Biochemist: The target is a single-stranded DNA-binding protein from Planococcaceae: MNQVGIVGRLTKDPVTRVMNEGRVHTSFIVAISRNYKNQKGDVETDFVLCSTWGRPAHNVSKYCRKGSLVAVTGRLQSRHYDKDDGTRIYVTEVQGDQIRFLDKKKAAEEETARKQQEPQSEEDFDFQPPGTEQVNV

The starting design is a 68-residue minibinder: SEEVEERAMIAYLMMMRNYLYWGENKIAERMYADYAEDFSPKIQKKFKKGFKRIYKEAQALLAARASQ

In silico complex, binder last:
């Protein structure tokens, strides 16, 4: 079983890419504050990279902005980053299956403002997710 | 705090690395410019070094794939 749920706020606007075959990918980072203080009396924050495909990716790009509160349900994937000194850091990424928008009023207000101020049309990204190669554990 | 900034920086580097592996250099460069402004000068320096490193690694990876 590999299933996770997280709740937190986007640190930046989501980043969306339409692949050559038309699949939509959206990535974003969720900041999650711990519910306790450390030894210095500070509340620490965890930063979780999230990726999603298809309809959820389109919806995140349309309804979420920096500071949006979301609930993400999906699967964990282990990734690594090598520092300049060669030290390997293992970091967890979430592959989001479902994203719930907990600030729908705020997202709707942002959509309205964007339509009024941006002349470009965007995006019927009603594409299928990128294949079925999600790993079930 | 500086530890919090570093954790955020690493998450951003991994996010941008995905786009570099897809050959989306312009997207990664725009992300870098946008995200660097949020960091203290010390972390900005680490962020710049990290971005240069993942950029070089991704270009080498893509070049190797093209030769196969």

How does it sit?

Structural biologist: Its first helix lies across the target's strands. Binder M15 rests on target V15, S27, I29 and L49, and binder M14 on target R79, Y81 and V91. The second helix meets target K12, and the third reaches target K83 and D84. All structures and outcomes here are predictions, with no measured affinity behind them.

Biochemist: What happens with the binder substitutions R17→K and R53→K?

Structural biologist: The mutant scores below the starting design, which remains our baseline. In helix 1, K17 loses arginine's hydrogen bond to the backbone of target H80. In helix 3, K53 trades a salt bridge with target D84 for a hydrogen bond to the target's D82 backbone. Lysine keeps the charge but offers fewer hydrogen-bonding options, which may matter at either position.

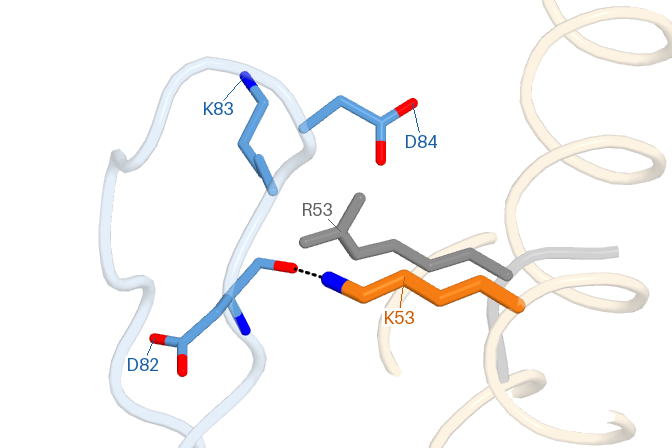
Binder R53→K beside target D82, K83 and D84, with the old side chain gray, the new one orange and target residues blue. The close-ups each come from a single predicted structure, whose polar contacts are dashed; the text follows the consensus of the predictions, so the two can differ.

Biochemist: And Y12→T with D38→Q?

Structural biologist: That underperforms the baseline in silico. Binder Y12 hydrogen-bonds to target T11 and lies against K12 and I29, while binder D38 pairs with that same lysine. The mutant has no reliable placement, so I can only infer that losing the ring, the negative charge or both is costly.

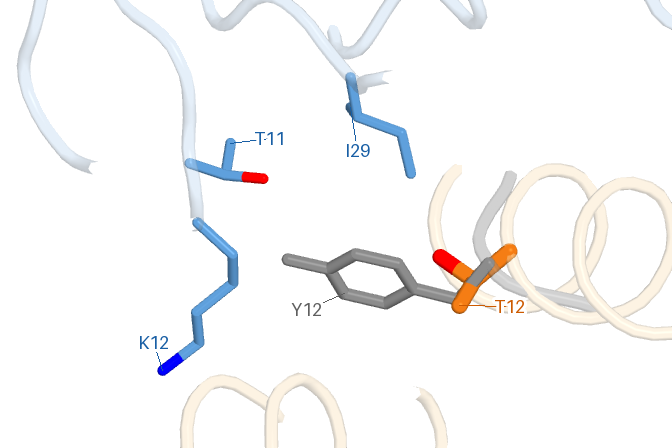
Binder Y12→T with target T11, K12 and I29.

Biochemist: What about A8→P and Y12→W?

Structural biologist: It also scores below the baseline, and its position on the target is uncertain. Proline could distort helix 1 where A8 touches target F47. Tryptophan is bulkier than tyrosine and lacks its hydroxyl, so either substitution could be responsible.

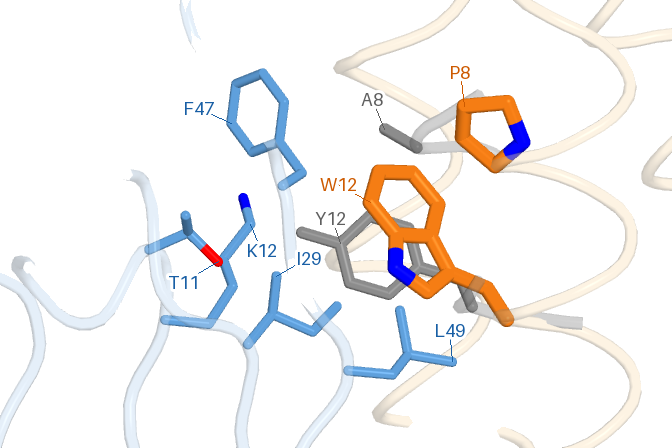
Binder Y12→W and A8→P near target T11, K12, I29, F47 and L49.

Biochemist: Suppose the side chains shrink, with Y12→A and M14→G?

Structural biologist: The mutant underperforms in silico. A12 only grazes target I29, and G14 gives up methionine's packing against target R79, Y81 and V91. Both probably leave gaps, and glycine also tends to destabilize a helix.

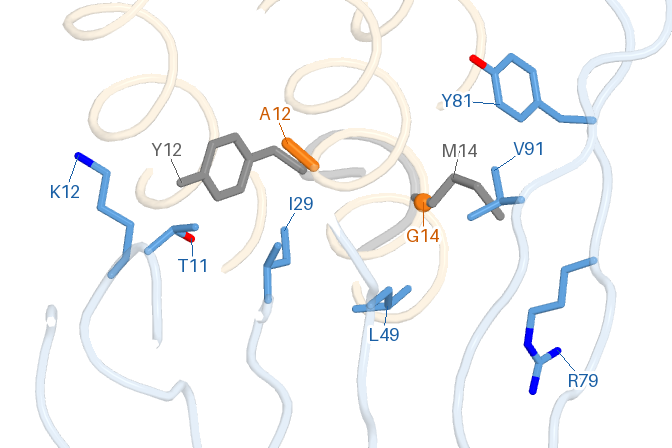
Binder M14→G and Y12→A among target I29, R79, Y81 and V91.

Biochemist: In helix 2, how do Y35→W and D38→E fare?

Structural biologist: They score below the baseline. W35 still leans on target K12, and E38 forms salt bridges with both target K12 and K66. Binder D34 loses its bridge to K12, as does binder R7 with target E44, but the contacts don't clearly explain the decline.

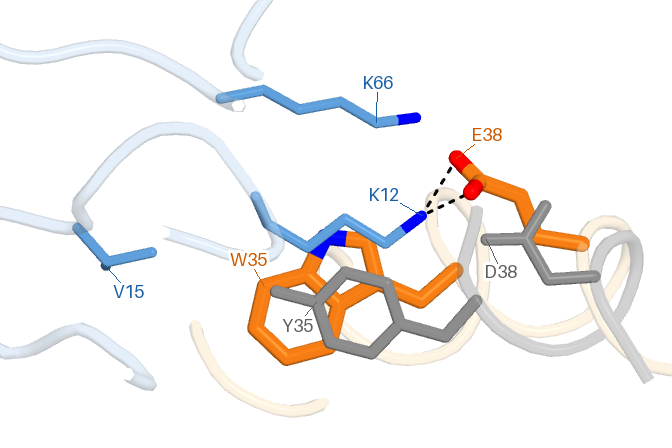
Binder Y35→W and D38→E near target K12, V15 and K66.

Biochemist: And A8→M with W22→E?

Structural biologist: This pair underperforms the baseline in silico. M8 keeps the contact with target F47. Binder W22 covers target R17, M19, H25 and W53, whereas E22 just brushes R17 and M19. A carboxylate probably suits that partly nonpolar patch poorly, even with an arginine nearby.

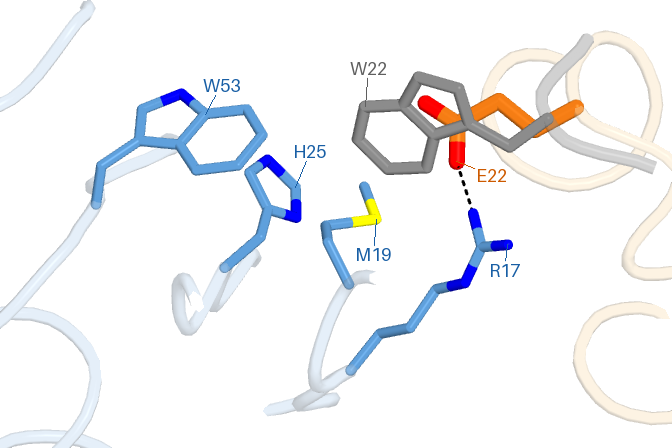
Binder W22→E facing target R17, M19, H25 and W53.

Biochemist: What do V4→I and M15→V do?

Structural biologist: The mutant scores far below the baseline and has no dependable pose. Position 4 sits against target F47, and isoleucine is a modest change there. I suspect position 15 more, since a short, branched valine is unlikely to span target V15, S27, I29 and L49 as methionine does.

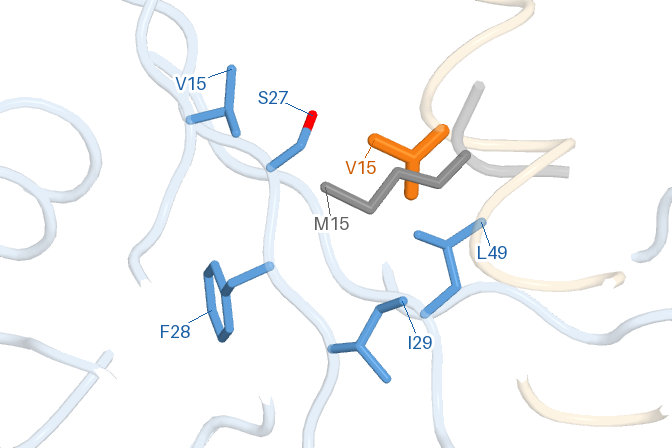
Binder M15→V over target V15, S27, F28, I29 and L49.

Biochemist: How about R7→I and Y19→N?

Structural biologist: In silico, that underperforms the baseline. I7 loses arginine's salt bridge to target E44 and hydrogen bond to the target's T45 backbone. Binder Y19 packs against target V15 and R17 and hydrogen-bonds to S27 and the V15 backbone. Asparagine hardly reaches this surface, suggesting that polarity alone cannot replace the ring.

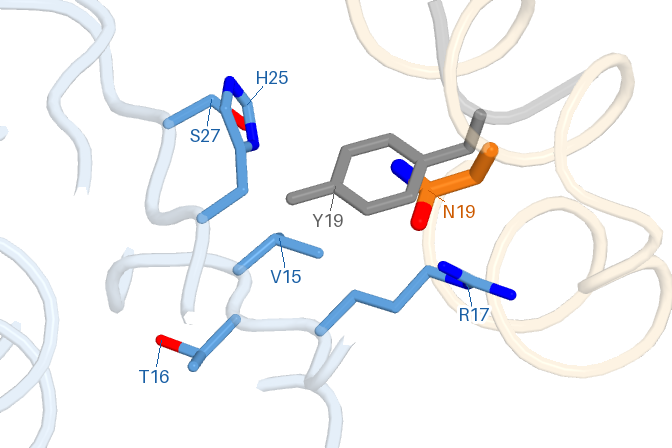
Binder Y19→N near target V15, T16, R17, H25 and S27.

Biochemist: What comes of A8→L and N18→Q?

Structural biologist: This mutant scores above the baseline and takes its place. L8 touches target I29 as well as F47, plausibly filling nonpolar space that alanine leaves open. Position 18 makes only glancing contact before and after. Binder D34 also settles against target K12, while binder R7 loses its bonds to target E44 and T45. Leucine is the easier explanation, but it isn't tested alone.

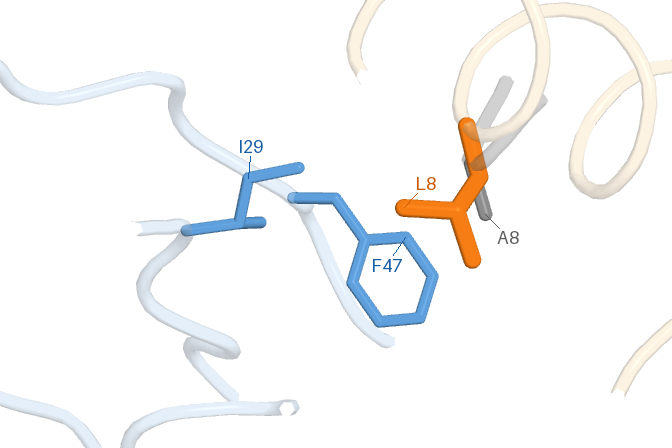
Binder A8→L beside target I29 and F47.

Biochemist: On that baseline, what about M15→P and R30→M?

Structural biologist: It underperforms by a wide margin in silico. P15 keeps target L49 but loses S27 and I29, and binder Y19 loses its hydrogen bond to S27. Position 30 has no lasting target contact either way, so a proline disrupting the middle of the binding helix is the likelier cause.

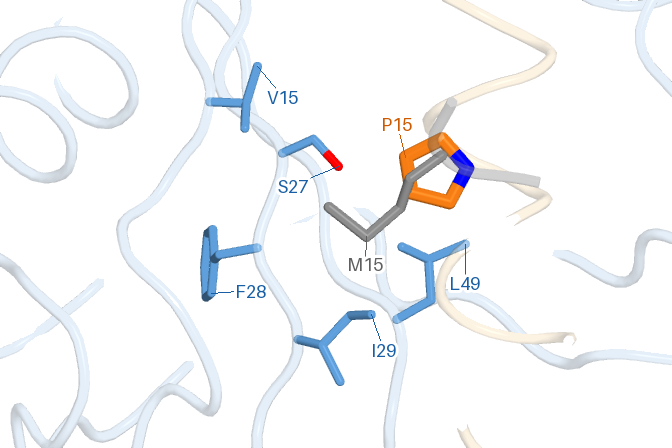
Binder M15→P over target V15, S27, F28, I29 and L49.

Biochemist: And M14→L with K52→A?

Structural biologist: The mutant scores about level with the baseline and isn't kept. L14 retains target Y81 and V91 but not R79, and position 52 has no stable contact with either side chain. Leucine seems to supply the nonpolar bulk that glycine lacks.

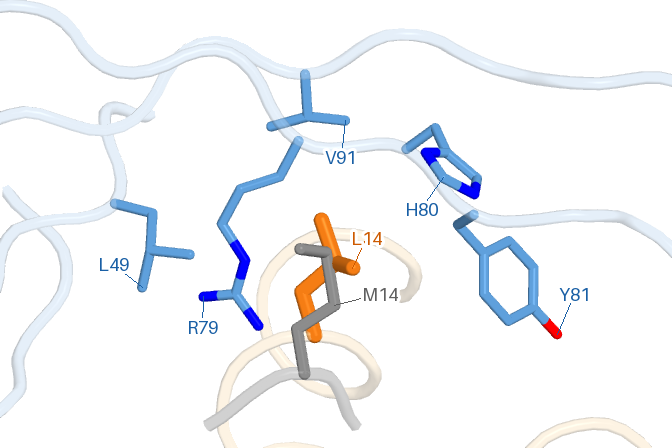
Binder M14→L near target L49, R79, H80, Y81 and V91.

Biochemist: How does Y35→K with K56→F turn out?

Structural biologist: Far below the baseline is where it scores. Binder Y35 lies against target K12, but K35 scarcely meets it, and binder D34 loses its salt bridge there. Placing lysine beside lysine is plausibly unfavorable. F56, like K56, makes no consistent target contact, though it could affect the binder's fold.

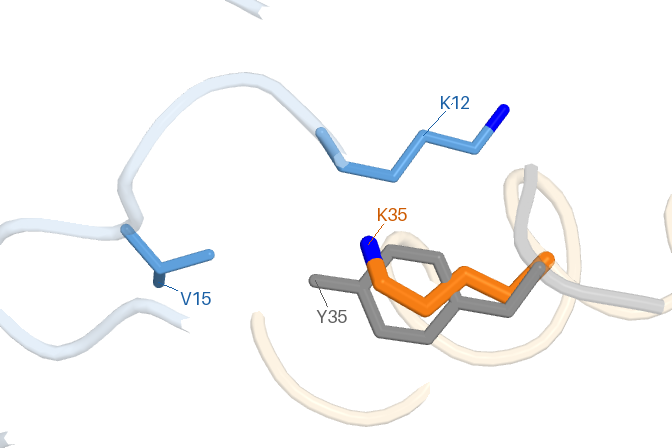
Binder Y35→K beside target K12 and V15.

Biochemist: What about L13→V and R53→V?

Structural biologist: In silico it roughly matches the baseline, which stays. V13 still touches target Y81, while V53 gives up all of arginine's contacts with target Y81, D82 and D84. Binder M14 gains packing on target L49 and H80, which may compensate. The D84 salt bridge appears dispensable here.

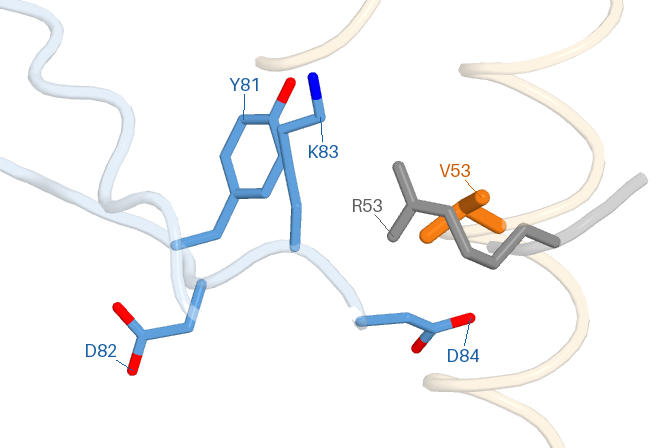
Binder R53→V near target Y81, D82, K83 and D84.

Biochemist: And V4→R with Y19→W?

Structural biologist: The mutant outperforms the baseline in silico, so both substitutions carry forward. R4 still packs against target F47, presumably through its aliphatic stem. W19 loses the hydrogen bond to the target's V15 backbone, but keeps the one to S27 and covers T16 along with V15 and R17. Binder M15 gains target F28, while binder L8 loses I29. The broader ring may fit this strand better, though R4 could contribute too.

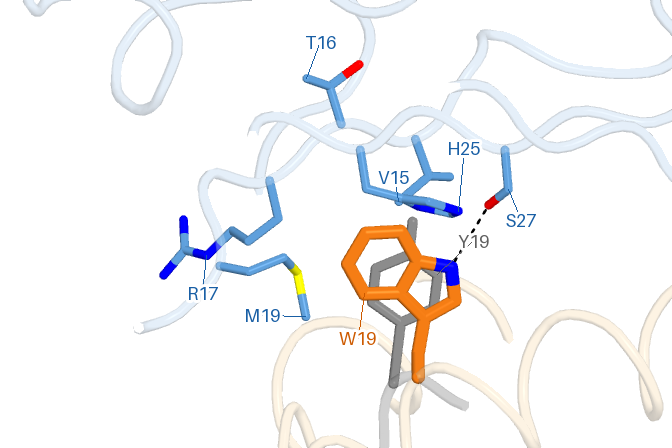
Binder Y19→W against target V15, T16, R17, M19, H25 and S27.

Biochemist: What do W22→M and A64→K give?

Structural biologist: They score above the baseline, and this mutant becomes the new one. M22 keeps target M19 and H25 but lets go of W53, and position 64 has no steady contact before or after. Binder Q18 now packs against target L49 and hydrogen-bonds to S51 and E93. Perhaps the slimmer methionine lets the helix settle while preserving nonpolar contact that glutamate cannot, although K64 may also play a part.

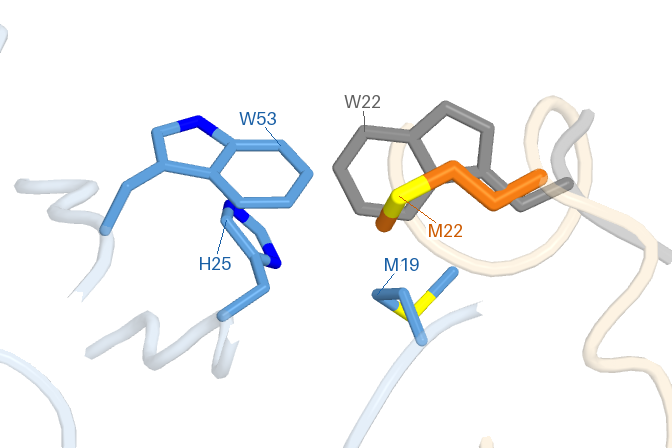
Binder W22→M facing target M19, H25 and W53.

Biochemist: And R7→Y with R53→Y?

Structural biologist: That mutant underperforms heavily in silico and is dropped. Y7 stays on target F47 but loses the hydrogen bond to the T45 backbone, which R7 makes again in this baseline. Y53 loses target K83 and D84, and binder Q18 loses its bond to target S51. Since valine at 53 is tolerated, the missing salt bridge alone is an unlikely cause. The change at 7, or awkward aromatic bulk, may matter more.

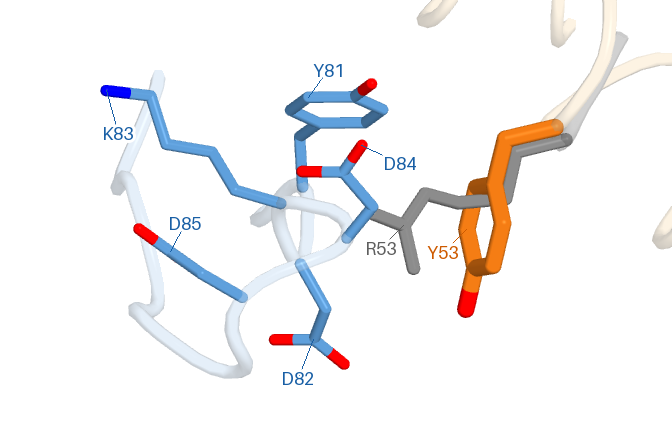
Binder R53→Y near target Y81, D82, K83, D84 and D85.

Biochemist: Which design comes out best overall?

Structural biologist: The one carrying V4→R, A8→L, N18→Q, Y19→W, W22→M and A64→K. It scores far above the starting design, with a confidently predicted interface. Its sequence is: SEEREERLMIAYLMMMRQWLYMGENKIAERMYADYAEDFSPKIQKKFKKGFKRIYKEAQALLAKRASQ

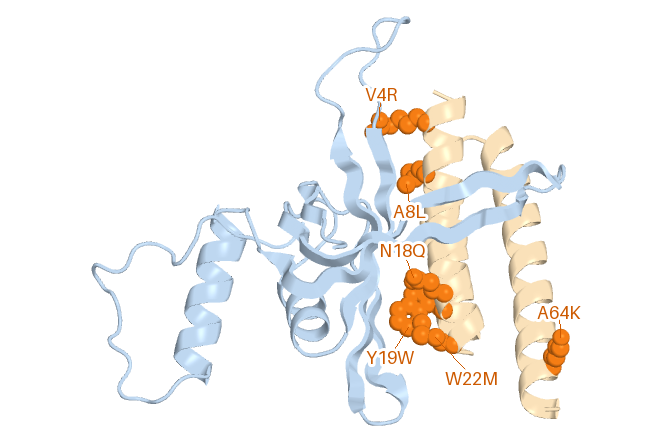
The final complex, with the target pale blue, the binder pale orange and side chains that differ from the start as orange spheres.

Biochemist: So what does this target want from a binder?

Structural biologist: The predictions favor an unbroken helix laying nonpolar side chains across its strands, though paired substitutions make each assignment an inference. At the center, they favor binder M15 over target I29 and L49, methionine or leucine at 14 against target Y81 and V91, and tyrosine at 12 by target T11 and K12. Toward one end, they favor tryptophan at 19 along target V15 to R17, methionine at 22 by target M19 and H25, and glutamine at 18 reaching target S51 and E93. Toward the other, binder R4, R7 and L8 gather around target F47. Binder Y35 and D38 suit target K12, while the salt bridge from position 53 looks optional.

They disfavor proline or glycine in the binding helix, small side chains at 12, 15 or 19, an acid at 22 and a positive charge facing target K12. Even tryptophan at 12 or 35 appears only in mutants that score below their baseline, so added bulk seems useful only where it fits.